User: A tyrosine sits among small and greasy side chains on a helix of my target, the type I-E CRISPR-associated protein Cse2/CasB from Lactobacillaceae. What does this site want from a minibinder?

Target: DISNDPTGRPTYAETAIYAALRCYAIHQQAVEESVYAQSFSKDKTKNPEGVTFFNALAGLRTNDETRVALDRRVQALLASRNLANTFKSITQLTRILKSSNRELKVDYARLAQDLFLFETSFEMANRICLKWGQQYYWQPSKEASNSEDKN

Starting binder: MSKKFKFDFDLFKFDDDSDDDDVLDTVEDIIEEAPPSLKDKFKKLPKKNPEKYEELRKKFKDFINPDYGDIEKRIDGFYNFITYLFKVLADLQ

Structure prediction before any mutation:
């Protein structure tokens, strides 16, 4: 546990908080309404107000002109286990989300939690990157078809 | 871990005085790039809404509590703190 490391290095929690708050601040610039909302709703009759960070990126994949470049950026991120490179990539992707002018609210608290878990062990980083990949490559028409079959 | 590559910032210093003032200063430094009105409102949180400030402070203290011996409890404490922090920031915006 390096959260209380007396050497002055940032703890895993501090780095995760910093990264998520920085991305939130970048996204929030010049936007009057909050860009943060939870990606989970306790009330099953209502859709969550926000989406996870990588689900938001998935929405940008509908633009054929930019999808290949976006996929390359995300694939490089998902292949990395270096925290600094991961943070840098997520920051760059935040700027892309902001410039797309989508009116999405992003669950930056979930992003912070993902980054915190990413730091805890190599095995957890692998699981987090898998989760991010599942969110990014989500295909709603395919899942909607499966859902309509049964419950 | 022979070579460290970290951001050069003085955020979230958990030194011998890590109390209420530390959490405000730390978050303010992190959100420096946010709109100035948000940063100003966050500075005034203890005066304008002491109930929200006290809850944020409690969650921060719970998160840094050294009695959390296992990683699962630290993860839960982190999530409780960070979720509430973003809720506060969103309400201020």
């Amino acid at each position: 546990d390096i959260s209380n490391d007396p050497t002055g290095r940032p703890t895993y929690a501090e780095t995760a908080i910093y990264a998520a708050l920085r991305c939130y601040a970048i996204h929030q610039q010049a936007v009057e309404e909050s860009v943060y909302a939870q990606s989970f709703s306790k009330d099953k009759t209502k859709n969550p107000e926000g989406v996870t960070f990588f689900n938001a990126l998935a929405g940008l994949r509908t633009n054929d002109e930019t999808r290949v470049a976006l996929d390359r950026r995300v694939q490089a991120l998902l292949a990395s286990r270096n925290l600094a490179n991961t943070f840098k990539s997520i920051t760059q992707l935040t700027r892309i989300l902001k410039s797309s002018n989508r009116e999405l609210k992003v669950d930056y608290a979930r992003l912070a939690q993902d980054l915190f878990l990413f730091e805890t062990s190599f095995e957890m980083a692998n699981r987090i990157c898998l989760k991010w990949g599942q969110q990014y490559y989500w295909q709603p028409s395919k899942e909607a078809s499966n859902s309509e079959d049964k419950n | 871990m022979s070579k460290k590559f970290k951001f050069d910032f003085d955020l979230f210093k958990f030194d011998d005085d890590s109390d209420d003032d530390d959490v405000l200063d730390t978050v303010e430094d992190i959100i420096e790039e946010a709109p100035p009105s948000l940063k100003d409102k966050f500075k005034k949180l203890p005066k304008k809404n002491p109930e929200k400030y006290e809850e944020l402070r409690k969650k921060f203290k719970d998160f840094i509590n050294p009695d959390y011996g296992d990683i699962e409890k630290r993860i839960d404490g982190f999530y409780n703190f960070i979720t509430y922090l973003f809720k506060v920031l969103a309400d201020l915006q």

Model: That tyrosine is the target's Y24, in a mostly helical site. All structures and binding effects here come from prediction rather than measurement. Swaps are always in the binder, and each round builds on the best design so far.

User: The first round is I30F+L38W. I30, in binder helix 2, touches target Y18 and L21; L38, in helix 3, touches target Y24.

Model: Predicted binding is improved, and both swaps stay. F30 adds target I17, while W38 spreads across target Y24, A25 and Q28. The larger rings probably cover more nonpolar surface, though neither can be credited alone.

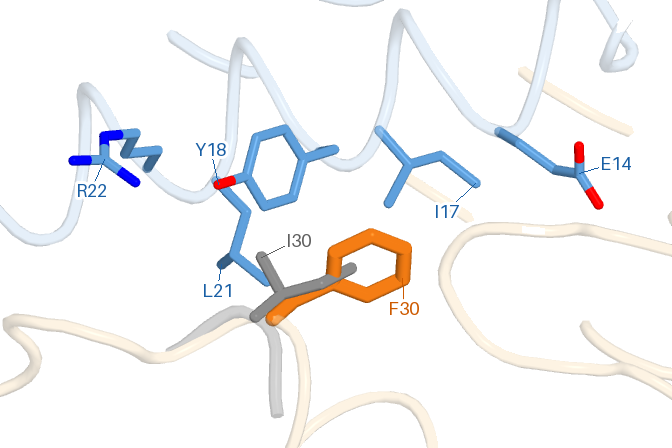
I30F beside target I17, Y18 and L21, with the old side chain gray, the new one orange and target residues blue. Dashes in these pictures mark polar contacts in a single prediction; only those that persist from model to model count as bonds in the text.

User: What about A34Y+F78M? Loop residue A34 grazes target A25 and Q29. F78, in helix 5, nestles among target A13, A16, I17, A112, Q113 and F116.

Model: This variant is predicted to bind far more weakly and has no reliable pose. Methionine may fill that hollow less well than a flat ring, or tyrosine may crowd the loop.

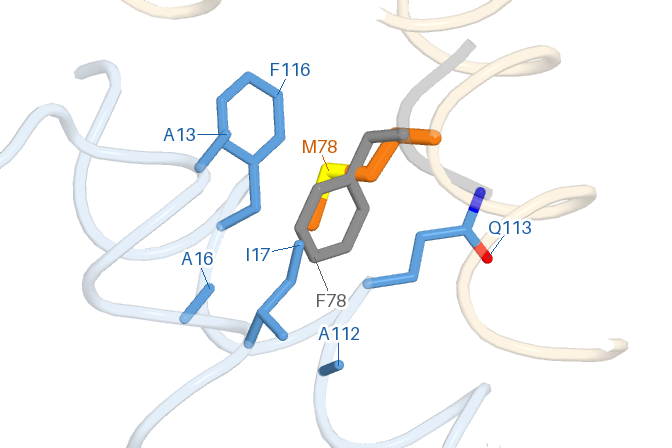
F78M among target A13, I17, A112 and F116.

User: And F30W+A34S+I75V+F78R? F30 lies against target I17, Y18 and L21, and I75, in helix 5, against target F116 and L117. A34 and F78 sit as before.

Model: Predicted binding is reduced, and the binder shifts. W30 trades target Y18 for E14, S34 only brushes A25, and V75 loses steady contact. R78 keeps just target A13 and F116; its charge plausibly suits this greasy hollow poorly.

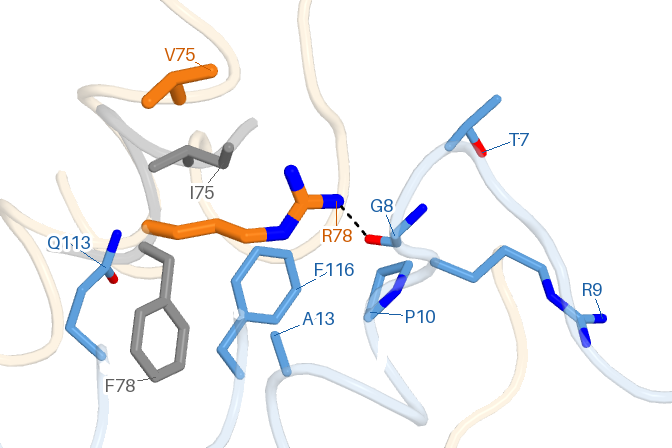
F78R and I75V with target P10, A13, Q113 and F116.

User: How does L11D+F78Y fare? Loop residue L11 has no lasting contact, and F78 occupies its hollow.

Model: It is predicted to bind more weakly, so I30F+L38W still leads. The pose moves, and D11 finds no partner. Y78 keeps most contacts and hydrogen-bonds to the backbone of target A112. Accommodating the hydroxyl may cost more than that bond repays, though the added charge could also matter.

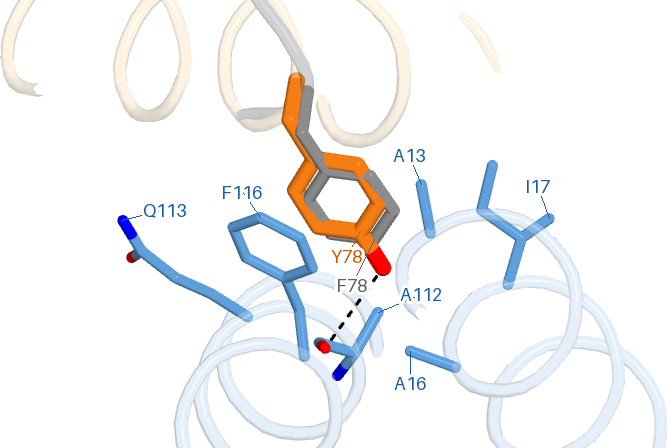
F78Y among target A13, I17, A112 and F116.

User: Next is F5D+D29K+I71L+T83H. T83, in helix 5, skims target Y36, Q38 and A109. The others, in helices 1, 2 and 5, hold no steady contact.

Model: The design is predicted to bind more tightly, and all four swaps carry forward. H83 rests against target Y36 and Q38 and hydrogen-bonds to both, while the other three still lack partners. A better polar fit to this target loop is the likeliest reason, though H83 is not isolated.

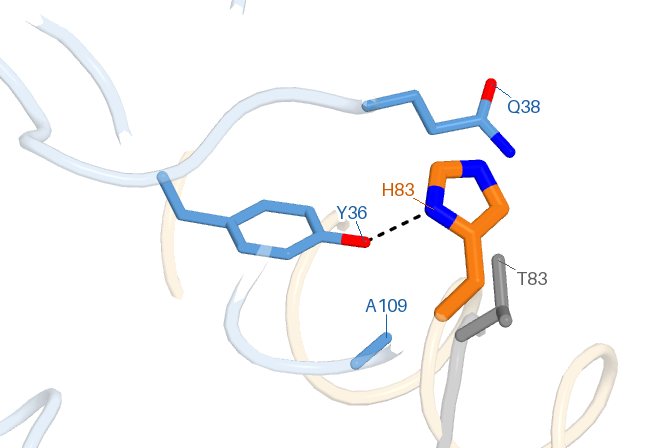
T83H beside target Y36, Q38 and A109.

User: What of L11Q+D76E? L11 now meets target Y12 and F116, and D76, in helix 5, just reaches target Q113.

Model: Predicted binding is essentially unchanged, and neither swap is kept. Both new residues lack steady contacts, suggesting the old ones contribute little.

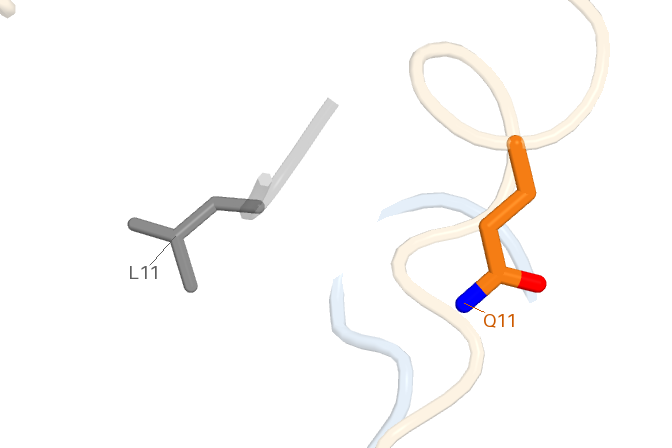
L11Q, with the old binder laid onto the new pose and no target residue close enough to draw.

User: And F12Y+L89V? Loop residue F12 touches target F116; L89, in helix 5, touches target Y24.

Model: Together they reduce predicted binding. Y12 moves to target A13, and V89 still meets Y24, while binder I31 loses target L21. The shorter valine may cover the tyrosine less well, but the contacts don't settle the cause.

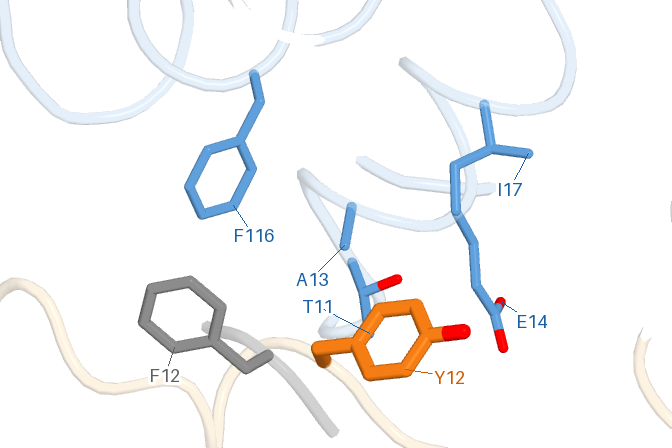
F12Y near target A13 and F116.

User: Consider F7Y+L11E+D15A+F30Q. F7, in helix 1, touches target T120, and L11 touches target Y12 and F116. Loop residue D15 lies near the like-charged target E14, while F30 now covers target E14 and I17.

Model: Predicted binding is sharply reduced, with no trustworthy pose. Making three hydrophobic positions more polar probably outweighs any relief of charge repulsion.

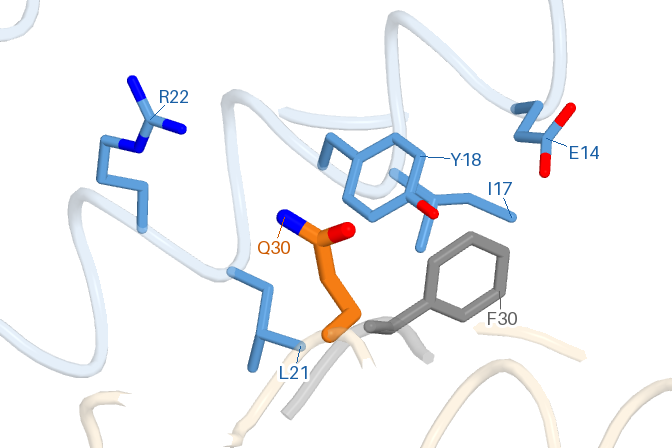
F30Q laid onto the earlier design's pose, near target E14, I17 and L21.

User: How about F14V+A90T? Loop residue F14 leans on target I17, and the backbone of A90, in helix 5, hydrogen-bonds to target Y24.

Model: This pair is predicted to bind much more weakly. V14 loses its contact. T90 hydrogen-bonds to target Y24 and S34, but binder F86 loses its backbone bond to Y24, and W38 leaves target Q28. The new bonds apparently cannot offset the lost packing and disturbance around the tyrosine.

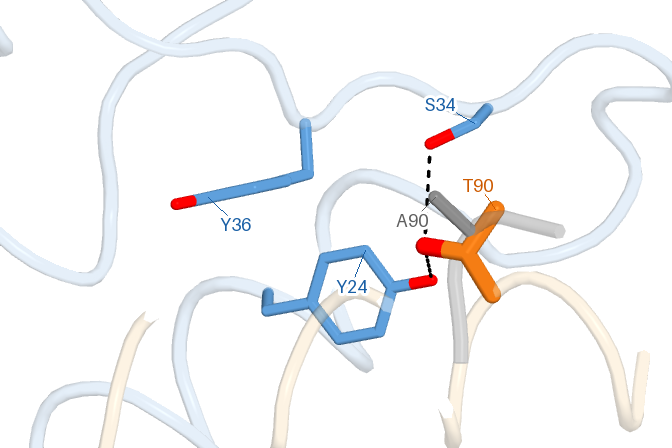
A90T beside target Y24, S34 and Y36.

User: What happens with K29L+F86W? K29 has no stable partner. F86, in helix 5, is enclosed by target A20, L21, Y24, Y36, Y108 and A109.

Model: Predicted binding is greatly reduced, and the binder's placement becomes uncertain. Tryptophan may be too bulky for that pocket, although K29L could contribute.

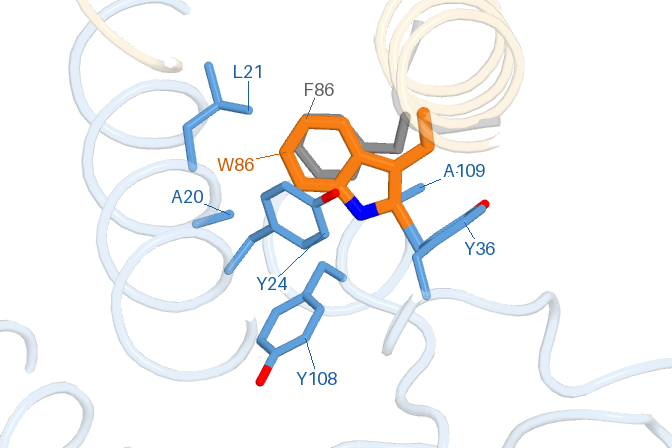
F86W among target L21, Y24, Y36 and Y108.

User: And F12M+D16N, both in a loop? F12 touches target F116, while D16 touches nothing consistently.

Model: Predicted binding stays about the same, so these are set aside. The pose shifts and neither new residue holds a contact, which suggests the ring at binder position 12 is dispensable.

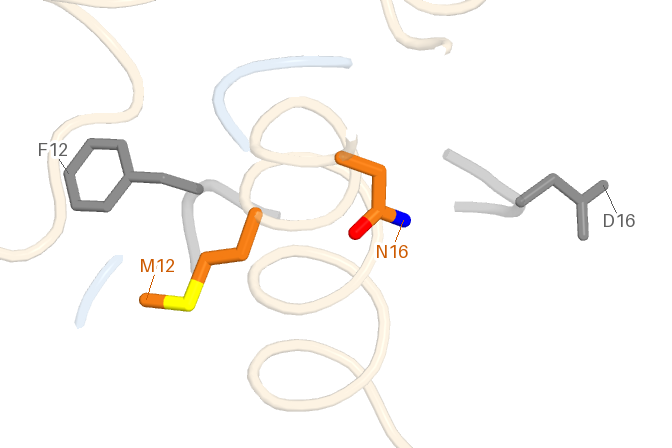
F12M and D16N, with the old binder laid onto the new pose and no target residue within drawing range.

User: Then K13Y+L89F? The backbone of loop residue K13 hydrogen-bonds to target T11, and L89 rests on target Y24.

Model: There is no real change in predicted binding, and the best design so far stands. Y13 loses the bond, apparently at little cost. F89 still meets target Y24, so extra bulk there seems tolerated without helping.

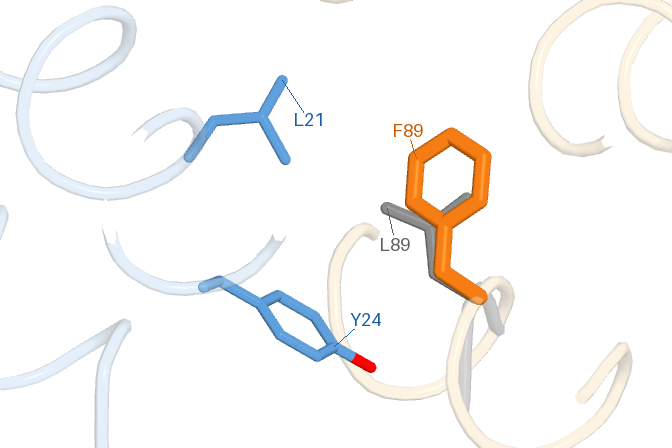
L89F beside target L21 and Y24.

User: What about K13R+D15K+D16E+F86H? K13 bonds to target T11, D15 lies near target E14, D16 is free, and F86 fills its pocket.

Model: The variant is predicted to bind far more weakly, and no dependable pose emerges. Histidine is smaller and more polar than phenylalanine. Taken with the tryptophan result, this suggests a pocket selective for size and greasiness, though both swaps came with others.

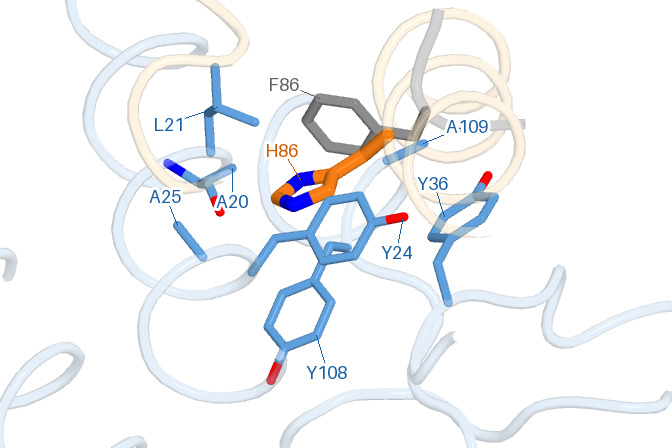
F86H laid onto the earlier design's pose, among target L21, Y24, Y36 and Y108.

User: How does W38I+Y79L do? W38 spans target L21, Y24, A25 and Q28. Y79, in helix 5, hydrogen-bonds to target Q38 and D107 and touches F40, A109, R110 and Q113.

Model: Predicted binding is reduced. I38 retains only target Y24, and L79 only target Q113. Both lose a broad ring, and leucine has no hydroxyl for those bonds, so either could be responsible.

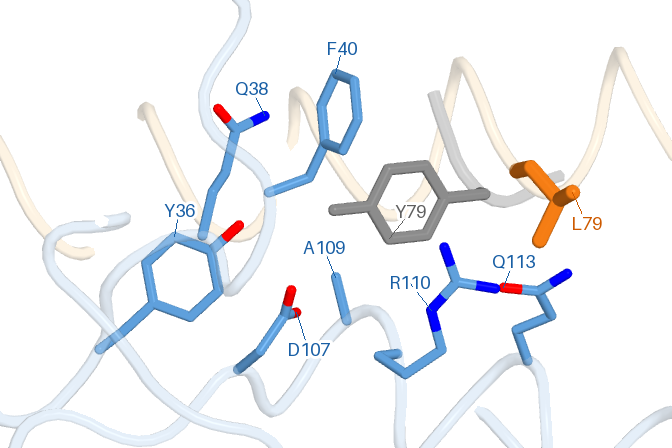
Y79L near target Q38, D107, R110 and Q113.

User: And W38I+I75Q? W38 sits as before. I75 touches target Q113 and L117, with a backbone hydrogen bond to Q113.

Model: This is predicted to bind more weakly, so the round 5 design remains the reference. The binder shifts, and I38 misses target Q28. Q75 keeps the backbone bond and target L117 but no longer nestles against Q113. Both isoleucine variants at position 38 fall short, hinting that tryptophan's breadth matters.

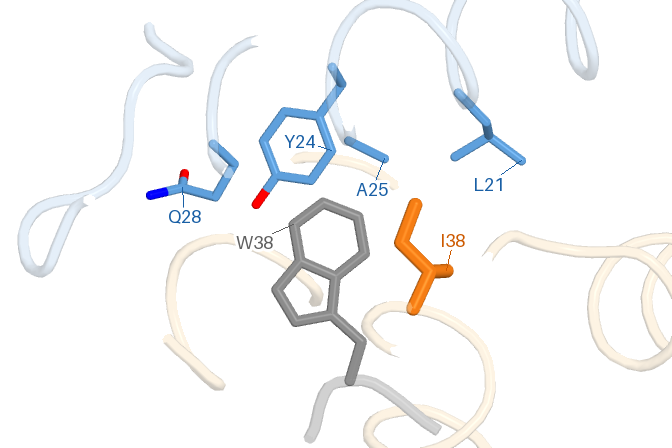
W38I beside target L21, Y24, A25 and Q28.

User: What does I31L+H83N do? I31, in helix 2, touches target L21, and H83 hydrogen-bonds to target Y36 and Q38.

Model: Predicted binding is improved, and both swaps are kept. L31 stays on target L21. N83 bonds to target Y36 and touches Q38, while binder K87 now reaches both and bonds to Q38. The smaller asparagine may make room for that lysine, though leucine could also help.

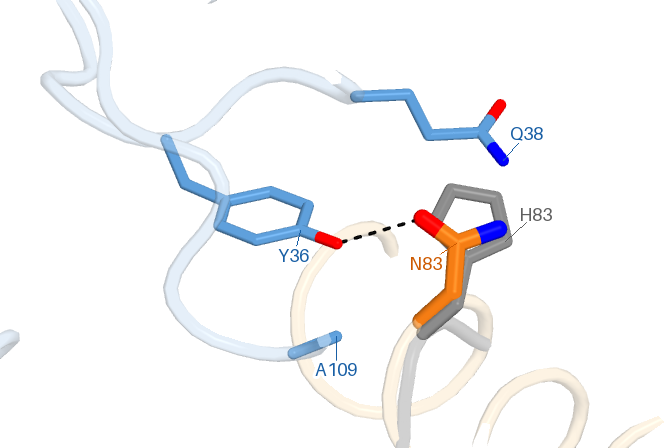
H83N beside target Y36, Q38 and A109.

User: Which design is best overall?

Model: That last one, carrying F5D+D29K+I30F+I31L+L38W+I71L+T83N. It is predicted to bind far more tightly than the start, with a confidently modelled interface.

Final binder: MSKKDKFDFDLFKFDDDSDDDDVLDTVEKFLEEAPPSWKDKFKKLPKKNPEKYEELRKKFKDFINPDYGDLEKRIDGFYNFINYLFKVLADLQ

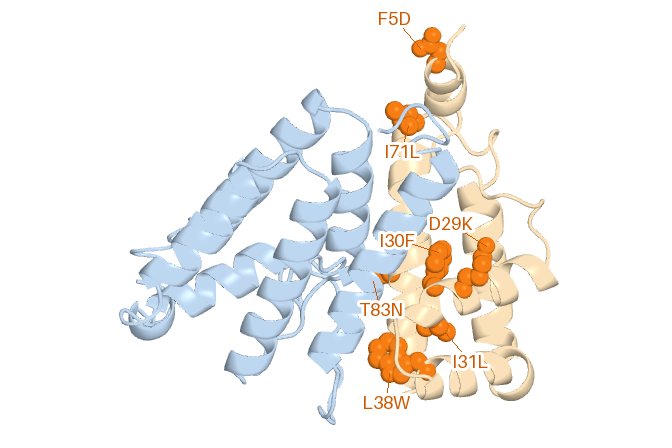
The final complex, with the target pale blue, the binder pale orange and side chains that differ from the start as orange spheres.

User: So what does this target want?

Model: The predictions favor phenylalanine at binder positions 78 and 86, filling the hollow by target A13, I17 and F116 and the pocket by target L21, Y24 and Y108. Around them they favor hydrophobic cover: binder F30, L31, I75 and I82, with the broad W38 across target Y24 to Q28. The polar edge suits hydrogen-bonding side chains, with binder Y79, N83 and K87 meeting target Y36, Q38 and D107.

They argue against replacing either central phenylalanine, shrinking W38 or Y79, making position 30 polar, or combining a smaller residue at 14 with a larger one at 90. Since every swap came with others, these preferences remain inferences.